User: A glutamate sits among tyrosine, leucine and valine side chains on my target, NEK from Hexamita inflata. How does my minibinder meet that site?

Target sequence: MESPNSDLSPLIDAAQKSDYLSILTNLQYARRTNSNGQSALMLCAVKSCVEGAVVLANNEAKMTDISGNTALMYAVKSNCMPIVKLLLPFEQNMVNNNGETALQVATRYSSNHQIISLLEQVEIARPPFQQLLEEVV

Starting binder: DFLEELEEVEENMDGKDYFDGLIDVIEEISDEYRDEDGDEELGEWLESIKDFLEENSDDEEIHERLLRFVKDLIKFFEKKREEEEENQ

A model of the two together, with the target as the first chain:
Amino acid sequence: MESPNSDLSPLIDAAQKSDYLSILTNLQYARRTNSNGQSALMLCAVKSCVEGAVVLANNEAKMTDISGNTALMYAVKSNCMPIVKLLLPFEQNMVNNNGETALQVATRYSSNHQIISLLEQVEIARPPFQQLLEEVV
Amino acid sequence: DFLEELEEVEENMDGKDYFDGLIDVIEEISDEYRDEDGDEELGEWLESIKDFLEENSDDEEIHERLLRFVKDLIKFFEKKREEEEENQ
């Protein structure tokens, strides 16, 4: 009988607590995910922990959770403009499993107008995958 | 001592002088750490903080938060450097 590996990432735990000093001491655990596929960077985006996102971006950018969402999409939902700006160079134009970019996520979650305006300047506006299928003759 | 320079900006400057002073010290620190092996990441992180401060130059609350973060980064790397020297 196999014992489950119960090692939770201390990095993910630190991100959930917005504890950027613990993030700094646990960077060897970068790129690990929890059971939902969430990285520490994504959790910093949820918590608006700008400090943690700065430290984690180079290591964890472009990772996706089990639904294909990026940390940028989490930052859009939490209305955290600093993290949105930080992550755009890394994650602009990425799509989740519904075919949504961060702009489309922002529109659906009614993010503030400054975030939507920024995303409109930098992302290619694409219809959701379902809308593309409807254009077939 | 970079911590003393940051504290002098925090204690003695306000408004645009505070902003300009903070940016100047962060640039000095970034340049110092960019030249050392193993510390290039600190330089990159400080550059990101500088860019954010420049884009949000009128938000004093985020400036105070990021100044505290910069101080913590400096303390972290100085402690790491001291431990390496003690373990030679």

Advisor: Every structure and binding outcome I describe is computed, not measured. The glutamate is target Glu51, and it forms a salt bridge with binder Arg65, which also hydrogen-bonds to the backbone of target Ser48. Further along the binder's fourth helix, Phe69 lies against target Tyr20, Glu51, Val54 and Val55, Asp72 hydrogen-bonds to Tyr20, and Leu73 and Phe76 meet Leu24. From the third helix, Trp45 covers target Leu24, Leu27 and Val55, while Phe52 rests on Pro82. This is our initial working design.

User: Does Phe69Tyr compromise recognition of the target?

Advisor: Yes, predicted recognition is compromised, so Phe69 stays. The tyrosine keeps target Tyr20, Glu51 and Val55 and adds a hydrogen bond to the Glu51 backbone, but loses Val54. Binder Asp72 also stops packing against Tyr20. The new bond may not repay the cost of burying a hydroxyl.

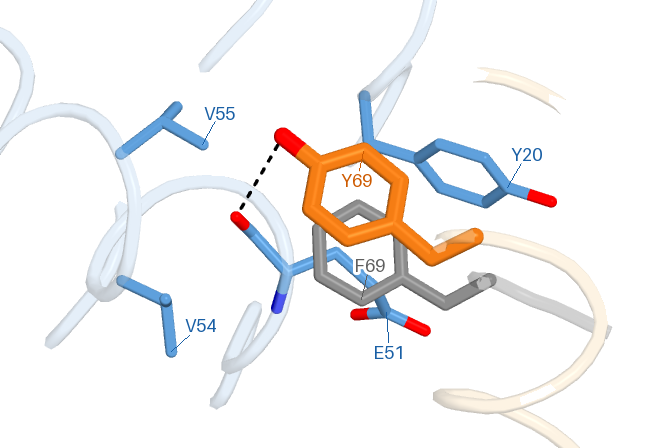
Phe69Tyr, with the old side chain gray, the new one orange, and target Tyr20, Glu51, Val54 and Val55 blue. These views use one predicted model apiece and draw its polar contacts as dashes; the text counts only contacts that most of the models share.

User: Is the Asp72Glu/Phe76Leu mutant worth synthesizing if my goal is tighter binding?

Advisor: Probably not; predicted binding looks unchanged, and neither mutation is kept. The longer Glu72 still touches target Leu21 but gives up the hydrogen bond and packing with Tyr20. Leu76 meets target Leu24 as the phenylalanine does, suggesting some tolerance at this end of the helix.

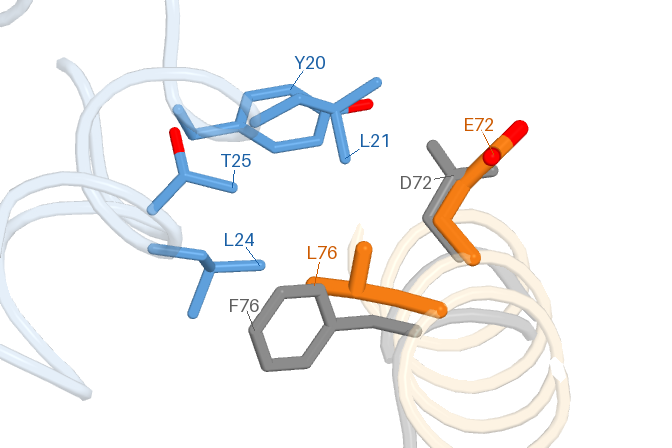
Asp72Glu/Phe76Leu beside target Tyr20, Leu21, Leu24 and Thr25.

User: Identify the impact of the binder mutation Ser48Asn on binding strength.

Advisor: Computed binding strength is essentially unaffected, so the serine stays. From the third helix it only grazes target Val54, and asparagine grazes Val54 and Leu86. Neither small polar side chain makes much use of these hydrophobic neighbours.

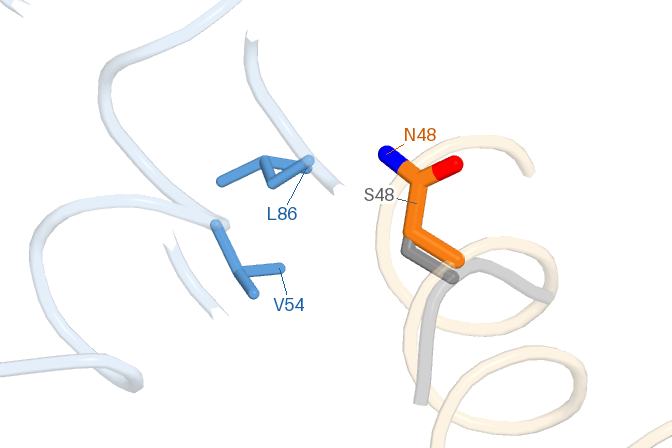
Binder Ser48Asn near target Val54 and Leu86.

User: Does Arg65Trp/Phe76Leu strengthen or weaken the complex?

Advisor: It is predicted to weaken it greatly, and is dropped. No reliable binding arrangement emerges, so the new contacts are unknown. Tryptophan cannot reproduce arginine's salt bridge to target Glu51. Since Phe76Leu is tolerated alongside Asp72Glu, position 65 is the likelier cause, though this pair does not isolate it.

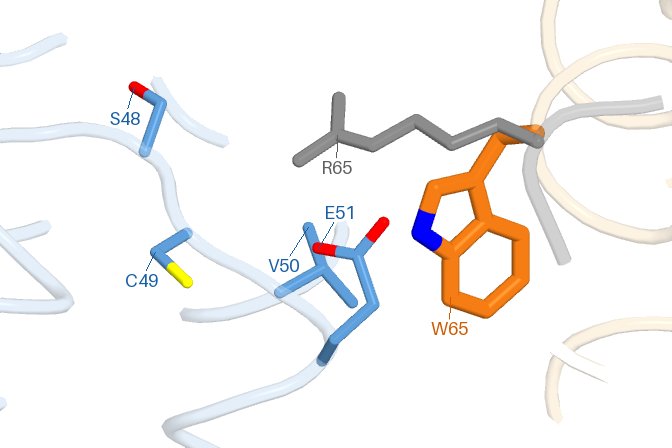
Arg65Trp, with the mutant laid onto the earlier design's pose, beside target Ser48, Cys49, Val50 and Glu51.

User: Does Arg65Met outperform the working design at binding?

Advisor: No, it underperforms in the prediction, so Arg65 remains. Methionine lies against target Val50 and Glu51 without the salt bridge or the bond to target Ser48. The binder shifts: its Asp59 pairs with target Lys85, while Phe69 leaves Val54, and Leu73 and Phe76 leave Leu24. Arginine's polar contacts seem to help position the whole helix.

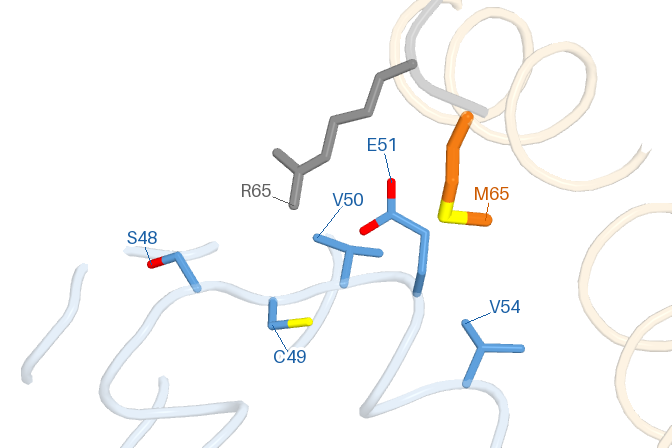
Arg65Met with target Ser48, Cys49, Val50, Glu51 and Val54.

User: Arg65His/Phe69His: keep or toss, binding-wise?

Advisor: Toss; predicted binding worsens sharply. The binder cannot be placed on the target with confidence. Both original residues contact target Glu51, and histidine is probably a poor substitute for either: shorter than arginine and mostly uncharged, yet more polar than phenylalanine.

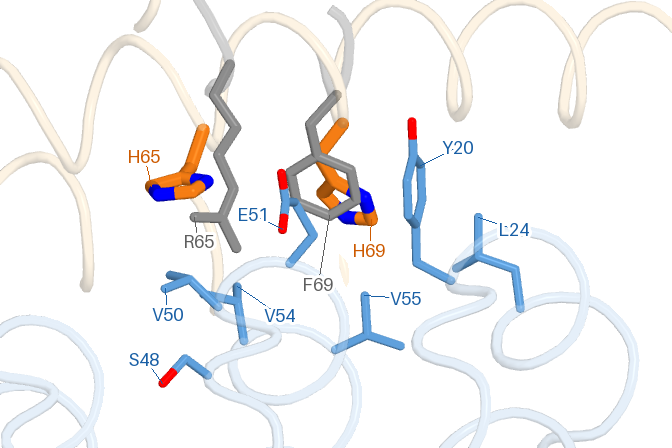
Arg65His/Phe69His among target Tyr20, Leu24, Ser48, Val50, Glu51, Val54 and Val55.

User: Does Phe69His alone compromise recognition?

Advisor: Yes, modelled recognition is severely compromised, and the mutant is discarded. Even with Arg65 intact, no dependable complex emerges, so this mutation is enough for a large loss. The patch formed by target Tyr20, Val54 and Val55 probably prefers phenylalanine's larger, nonpolar ring.

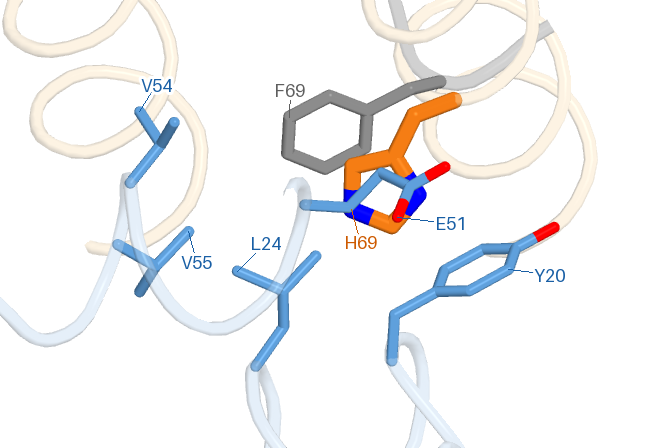
Phe69His with target Tyr20, Leu24, Glu51, Val54 and Val55.

User: Is Phe69Arg worth synthesizing for tighter binding?

Advisor: No, it is expected to bind far worse. Arginine could in principle pair with target Glu51, but the prediction settles on no trustworthy placement. Putting a charge where the phenyl ring covers the target's valines is plausibly too costly. The working design is still the starting sequence.

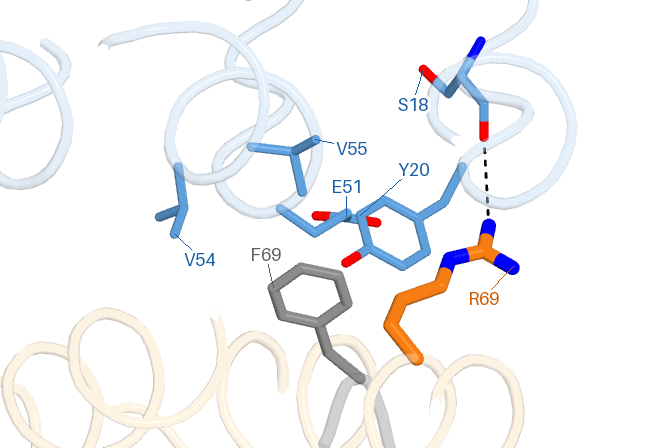
Phe69Arg with target Ser18, Tyr20, Glu51, Val54 and Val55.

User: What is the impact of Glu64Lys on binding strength?

Advisor: Predicted binding strength increases, and Glu64Lys enters the working design. Neither residue at this fourth-helix position holds a steady contact with the target, and binder Phe69 loses target Val54, so the contacts do not explain the gain. Reversing one charge on a very acidic binder might ease electrostatic repulsion.

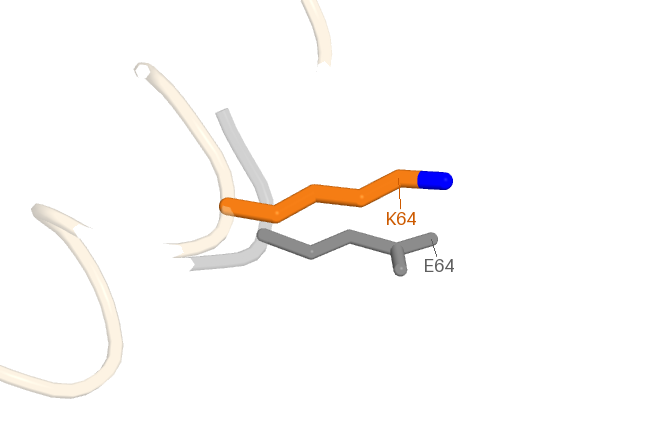
Glu64Lys, with no target residue close enough to be drawn.

User: Does Glu44Gln/Arg65Leu strengthen or weaken the complex?

Advisor: It weakens the modelled complex considerably, so neither mutation stays. Leu65 touches target Val50 and Glu51 but forfeits the salt bridge and the bond to target Ser48. Gln44 loses glutamate's faint contact with target Asn58, and binder Glu55 loses a backbone hydrogen bond to target Lys85. The result fits a need for Arg65, although Gln44 may contribute.

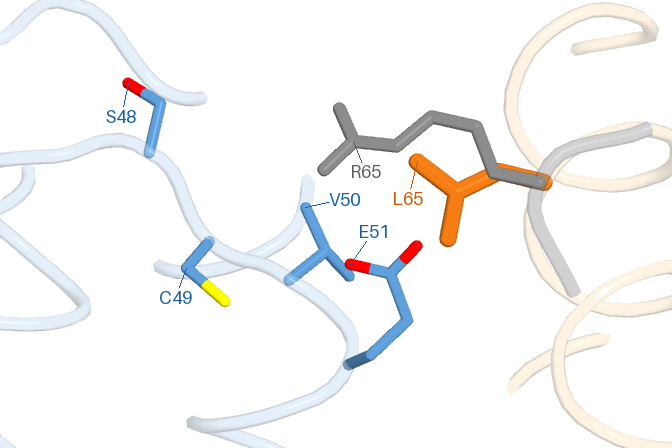
Arg65Leu beside target Ser48, Cys49, Val50 and Glu51.

User: Does the Leu66Glu mutant outperform the working design?

Advisor: No, its predicted binding falls far short, and Leu66 is retained. The leucine only brushes target Val50, whereas glutamate presses a negative charge close to target Glu51. Binder Arg65 loses its bond to target Ser48, and Glu55 its bond to Lys85. Repulsion beside the salt bridge is the likely explanation.

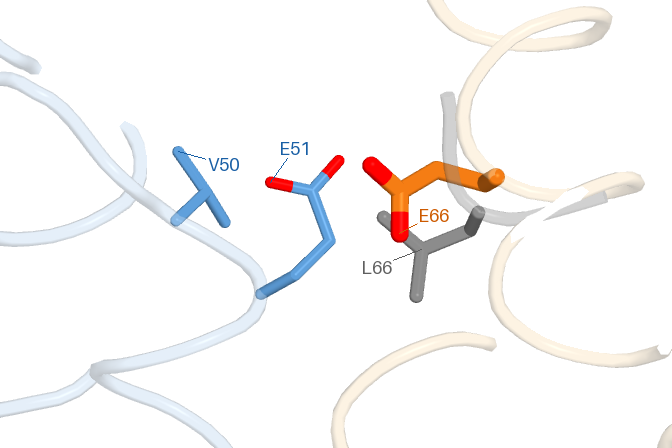
Leu66Glu near target Val50 and Glu51.

User: Phe69Leu: keep or toss?

Advisor: Toss; computed binding worsens. Leucine keeps target Tyr20, Glu51 and Val55 and adds Val54, while binder Arg65 gains packing against Glu51. Those contacts do not account for the loss. Perhaps a flat aromatic ring fits this surface better than a branched side chain.

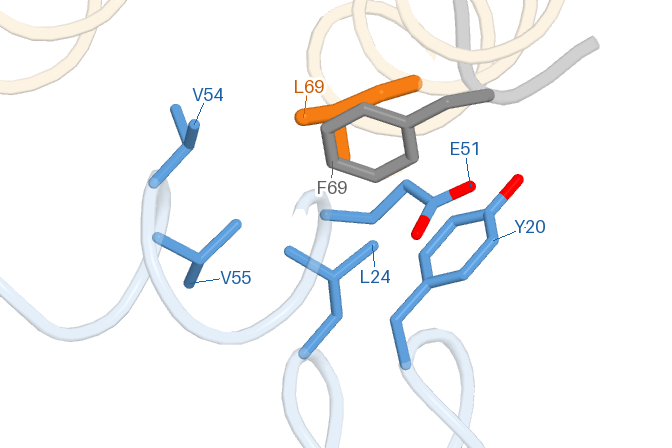
Phe69Leu among target Tyr20, Leu24, Glu51, Val54 and Val55.

User: Does Glu41Ser compromise recognition of the target?

Advisor: Yes, recognition is predicted to suffer, so Glu41 stays. Serine loses a glancing contact with target Asn59. Along the same third helix, Glu44 gains a hydrogen bond to target Asn58, and binder Trp45 and Ser48 reach Val54. Meanwhile, binder Ile62 leaves target Pro82 and Phe76 leaves Thr25. This may be an unfavorable trade, but no single contact clearly explains it.

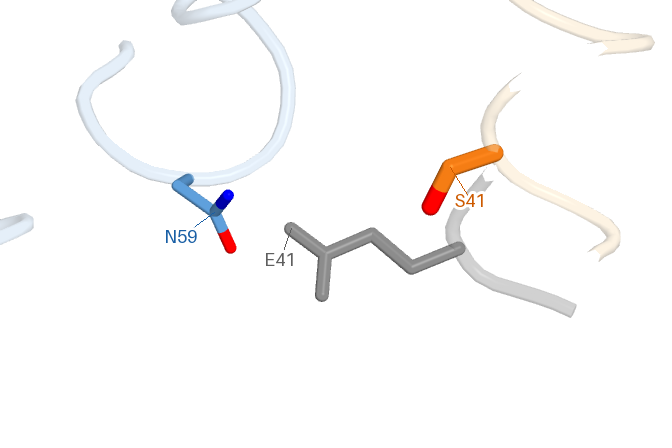
Glu41Ser near target Asn59.

User: If I want tighter binding, is Phe69Tyr/Leu73Asp worth making?

Advisor: No, it is predicted to bind much worse, and is set aside. The mutant has no credible docked arrangement. Tyr69 is already unfavorable alone, and Asp73 puts a charge where the starting leucine meets target Leu24. Aspartate also tends to destabilize helices, which could add to the damage.

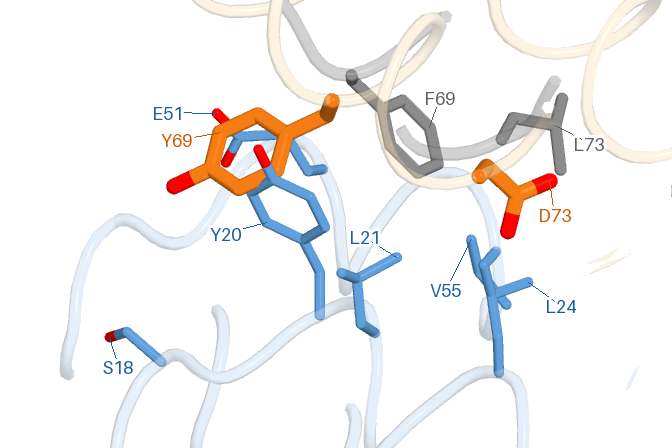
Phe69Tyr/Leu73Asp laid onto the earlier design's pose, with target Ser18, Tyr20, Leu21, Leu24, Glu51 and Val55.

User: Identify the impact of Phe69His/Asp72Phe on binding strength.

Advisor: Expected binding strength decreases steeply, and the pair is rejected. The binder's position is too uncertain to read contacts from. Phe72 cannot make aspartate's side-chain hydrogen bond to target Tyr20, but His69 already causes a large loss alone. All we learn about Phe72 is that it does not rescue it.

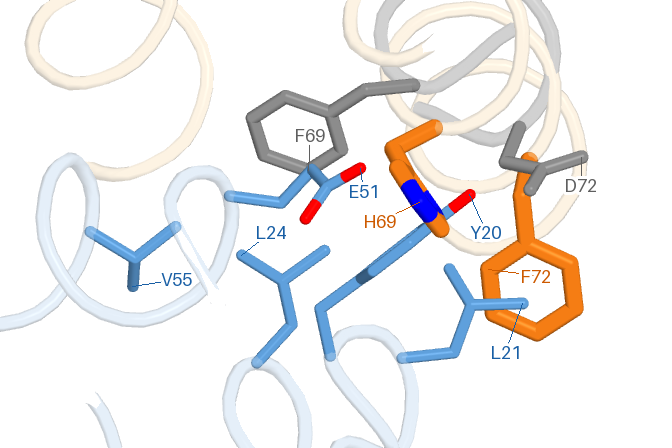
Phe69His/Asp72Phe laid onto the earlier design's pose, with target Tyr20, Leu21, Leu24, Glu51 and Val55.

User: Does Glu55Leu/Arg68Lys strengthen or weaken the complex?

Advisor: It strengthens the predicted complex, and both mutations join Glu64Lys in the working design. Leu55, on the third helix, trades the backbone hydrogen bond to target Lys85 for light contact with Lys85 and Leu86. Lys68 skims target Tyr20 just as arginine does, and binder Phe77 now reaches target Leu24. Added hydrophobic contact may help, but neither mutation can be credited separately.

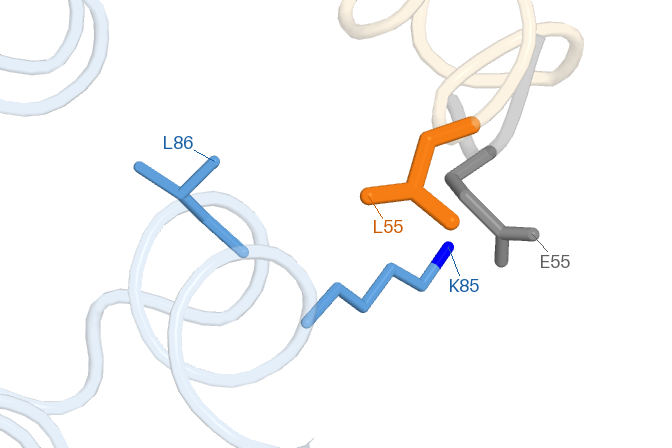
Glu55Leu beside target Lys85 and Leu86.

User: Does Arg65Tyr outperform this working design?

Advisor: No, its modelled binding is far poorer, so Arg65 stays. Tyrosine contacts target Val50, Glu51 and Pro82 but lacks arginine's salt bridge and backbone bond. Binder Ser48, Ile49 and Asp59 gain contacts with target Asn58, Val54 and Lys85 respectively, while Trp45 loses Leu27 and Phe52 loses Val50 and Pro82. The new contacts apparently cannot compensate.

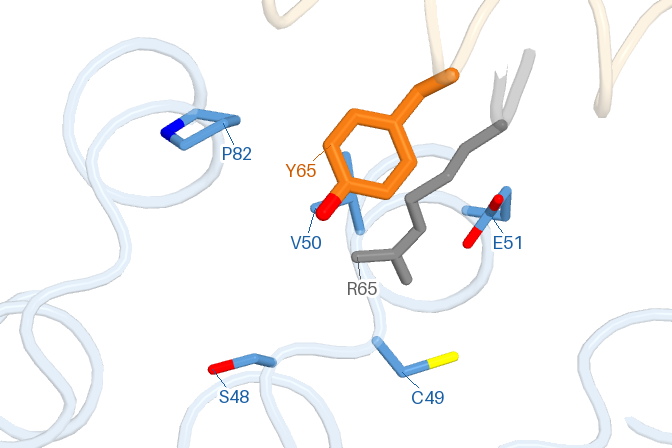
Arg65Tyr with target Ser48, Cys49, Val50, Glu51 and Pro82.

User: Ile62Val/Lys68Arg: keep or toss, binding-wise?

Advisor: Either; predicted binding is about the same, so the working design stands. The smaller Val62 keeps target Pro82 but loses Val50, and the restored Arg68 lightly touches target Glu51 as well as Tyr20. Both fourth-helix positions seem to accept these conservative mutations, at least together.

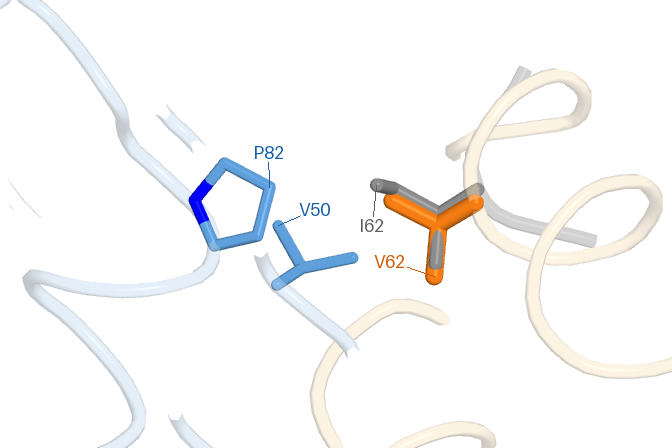
Ile62Val near target Val50 and Pro82.

User: Which design is best overall, and what does this target want from a binder?

Advisor: The best is Glu55Leu/Glu64Lys/Arg68Lys, with a confidently modelled interface and far better predicted binding than the start.

Final binder: DFLEELEEVEENMDGKDYFDGLIDVIEEISDEYRDEDGDEELGEWLESIKDFLELNSDDEEIHKRLLKFVKDLIKFFEKKREEEEENQ

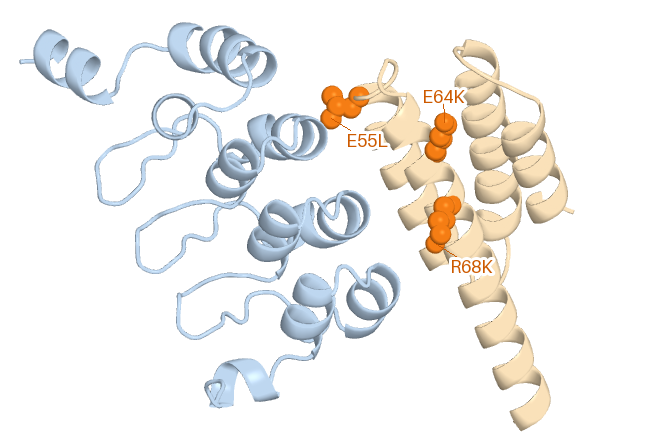
The whole final complex, with the target pale blue, the binder pale orange and the Glu55Leu/Glu64Lys/Arg68Lys side chains as orange spheres.

The predictions favor arginine at binder position 65, linking target Glu51 and the Ser48 backbone, and phenylalanine at 69, against target Tyr20 and Glu51. Every mutant replacing either fares worse.

Hydrophobic binder residues surround them: Trp45 on target Leu24, Leu27 and Val55; Phe52 on Val50, Val54, Pro82 and Leu86; Ile62 on Val50 and Pro82; Phe76 on Thr25; and Phe77 on Leu24. Binder Asn56 also touches Pro82, and Asp72 hydrogen-bonds to Tyr20. Positions 62, 72 and 76 appear to tolerate similar side chains.

The predicted gains come from the periphery, with lysine at 64 and the Leu55/Lys68 pair, though the edge is not freely changeable, as Glu41Ser shows. The predictions argue against an uncharged residue at 65, a polar, charged or smaller one at 69, and an acidic one at 66, next to target Glu51.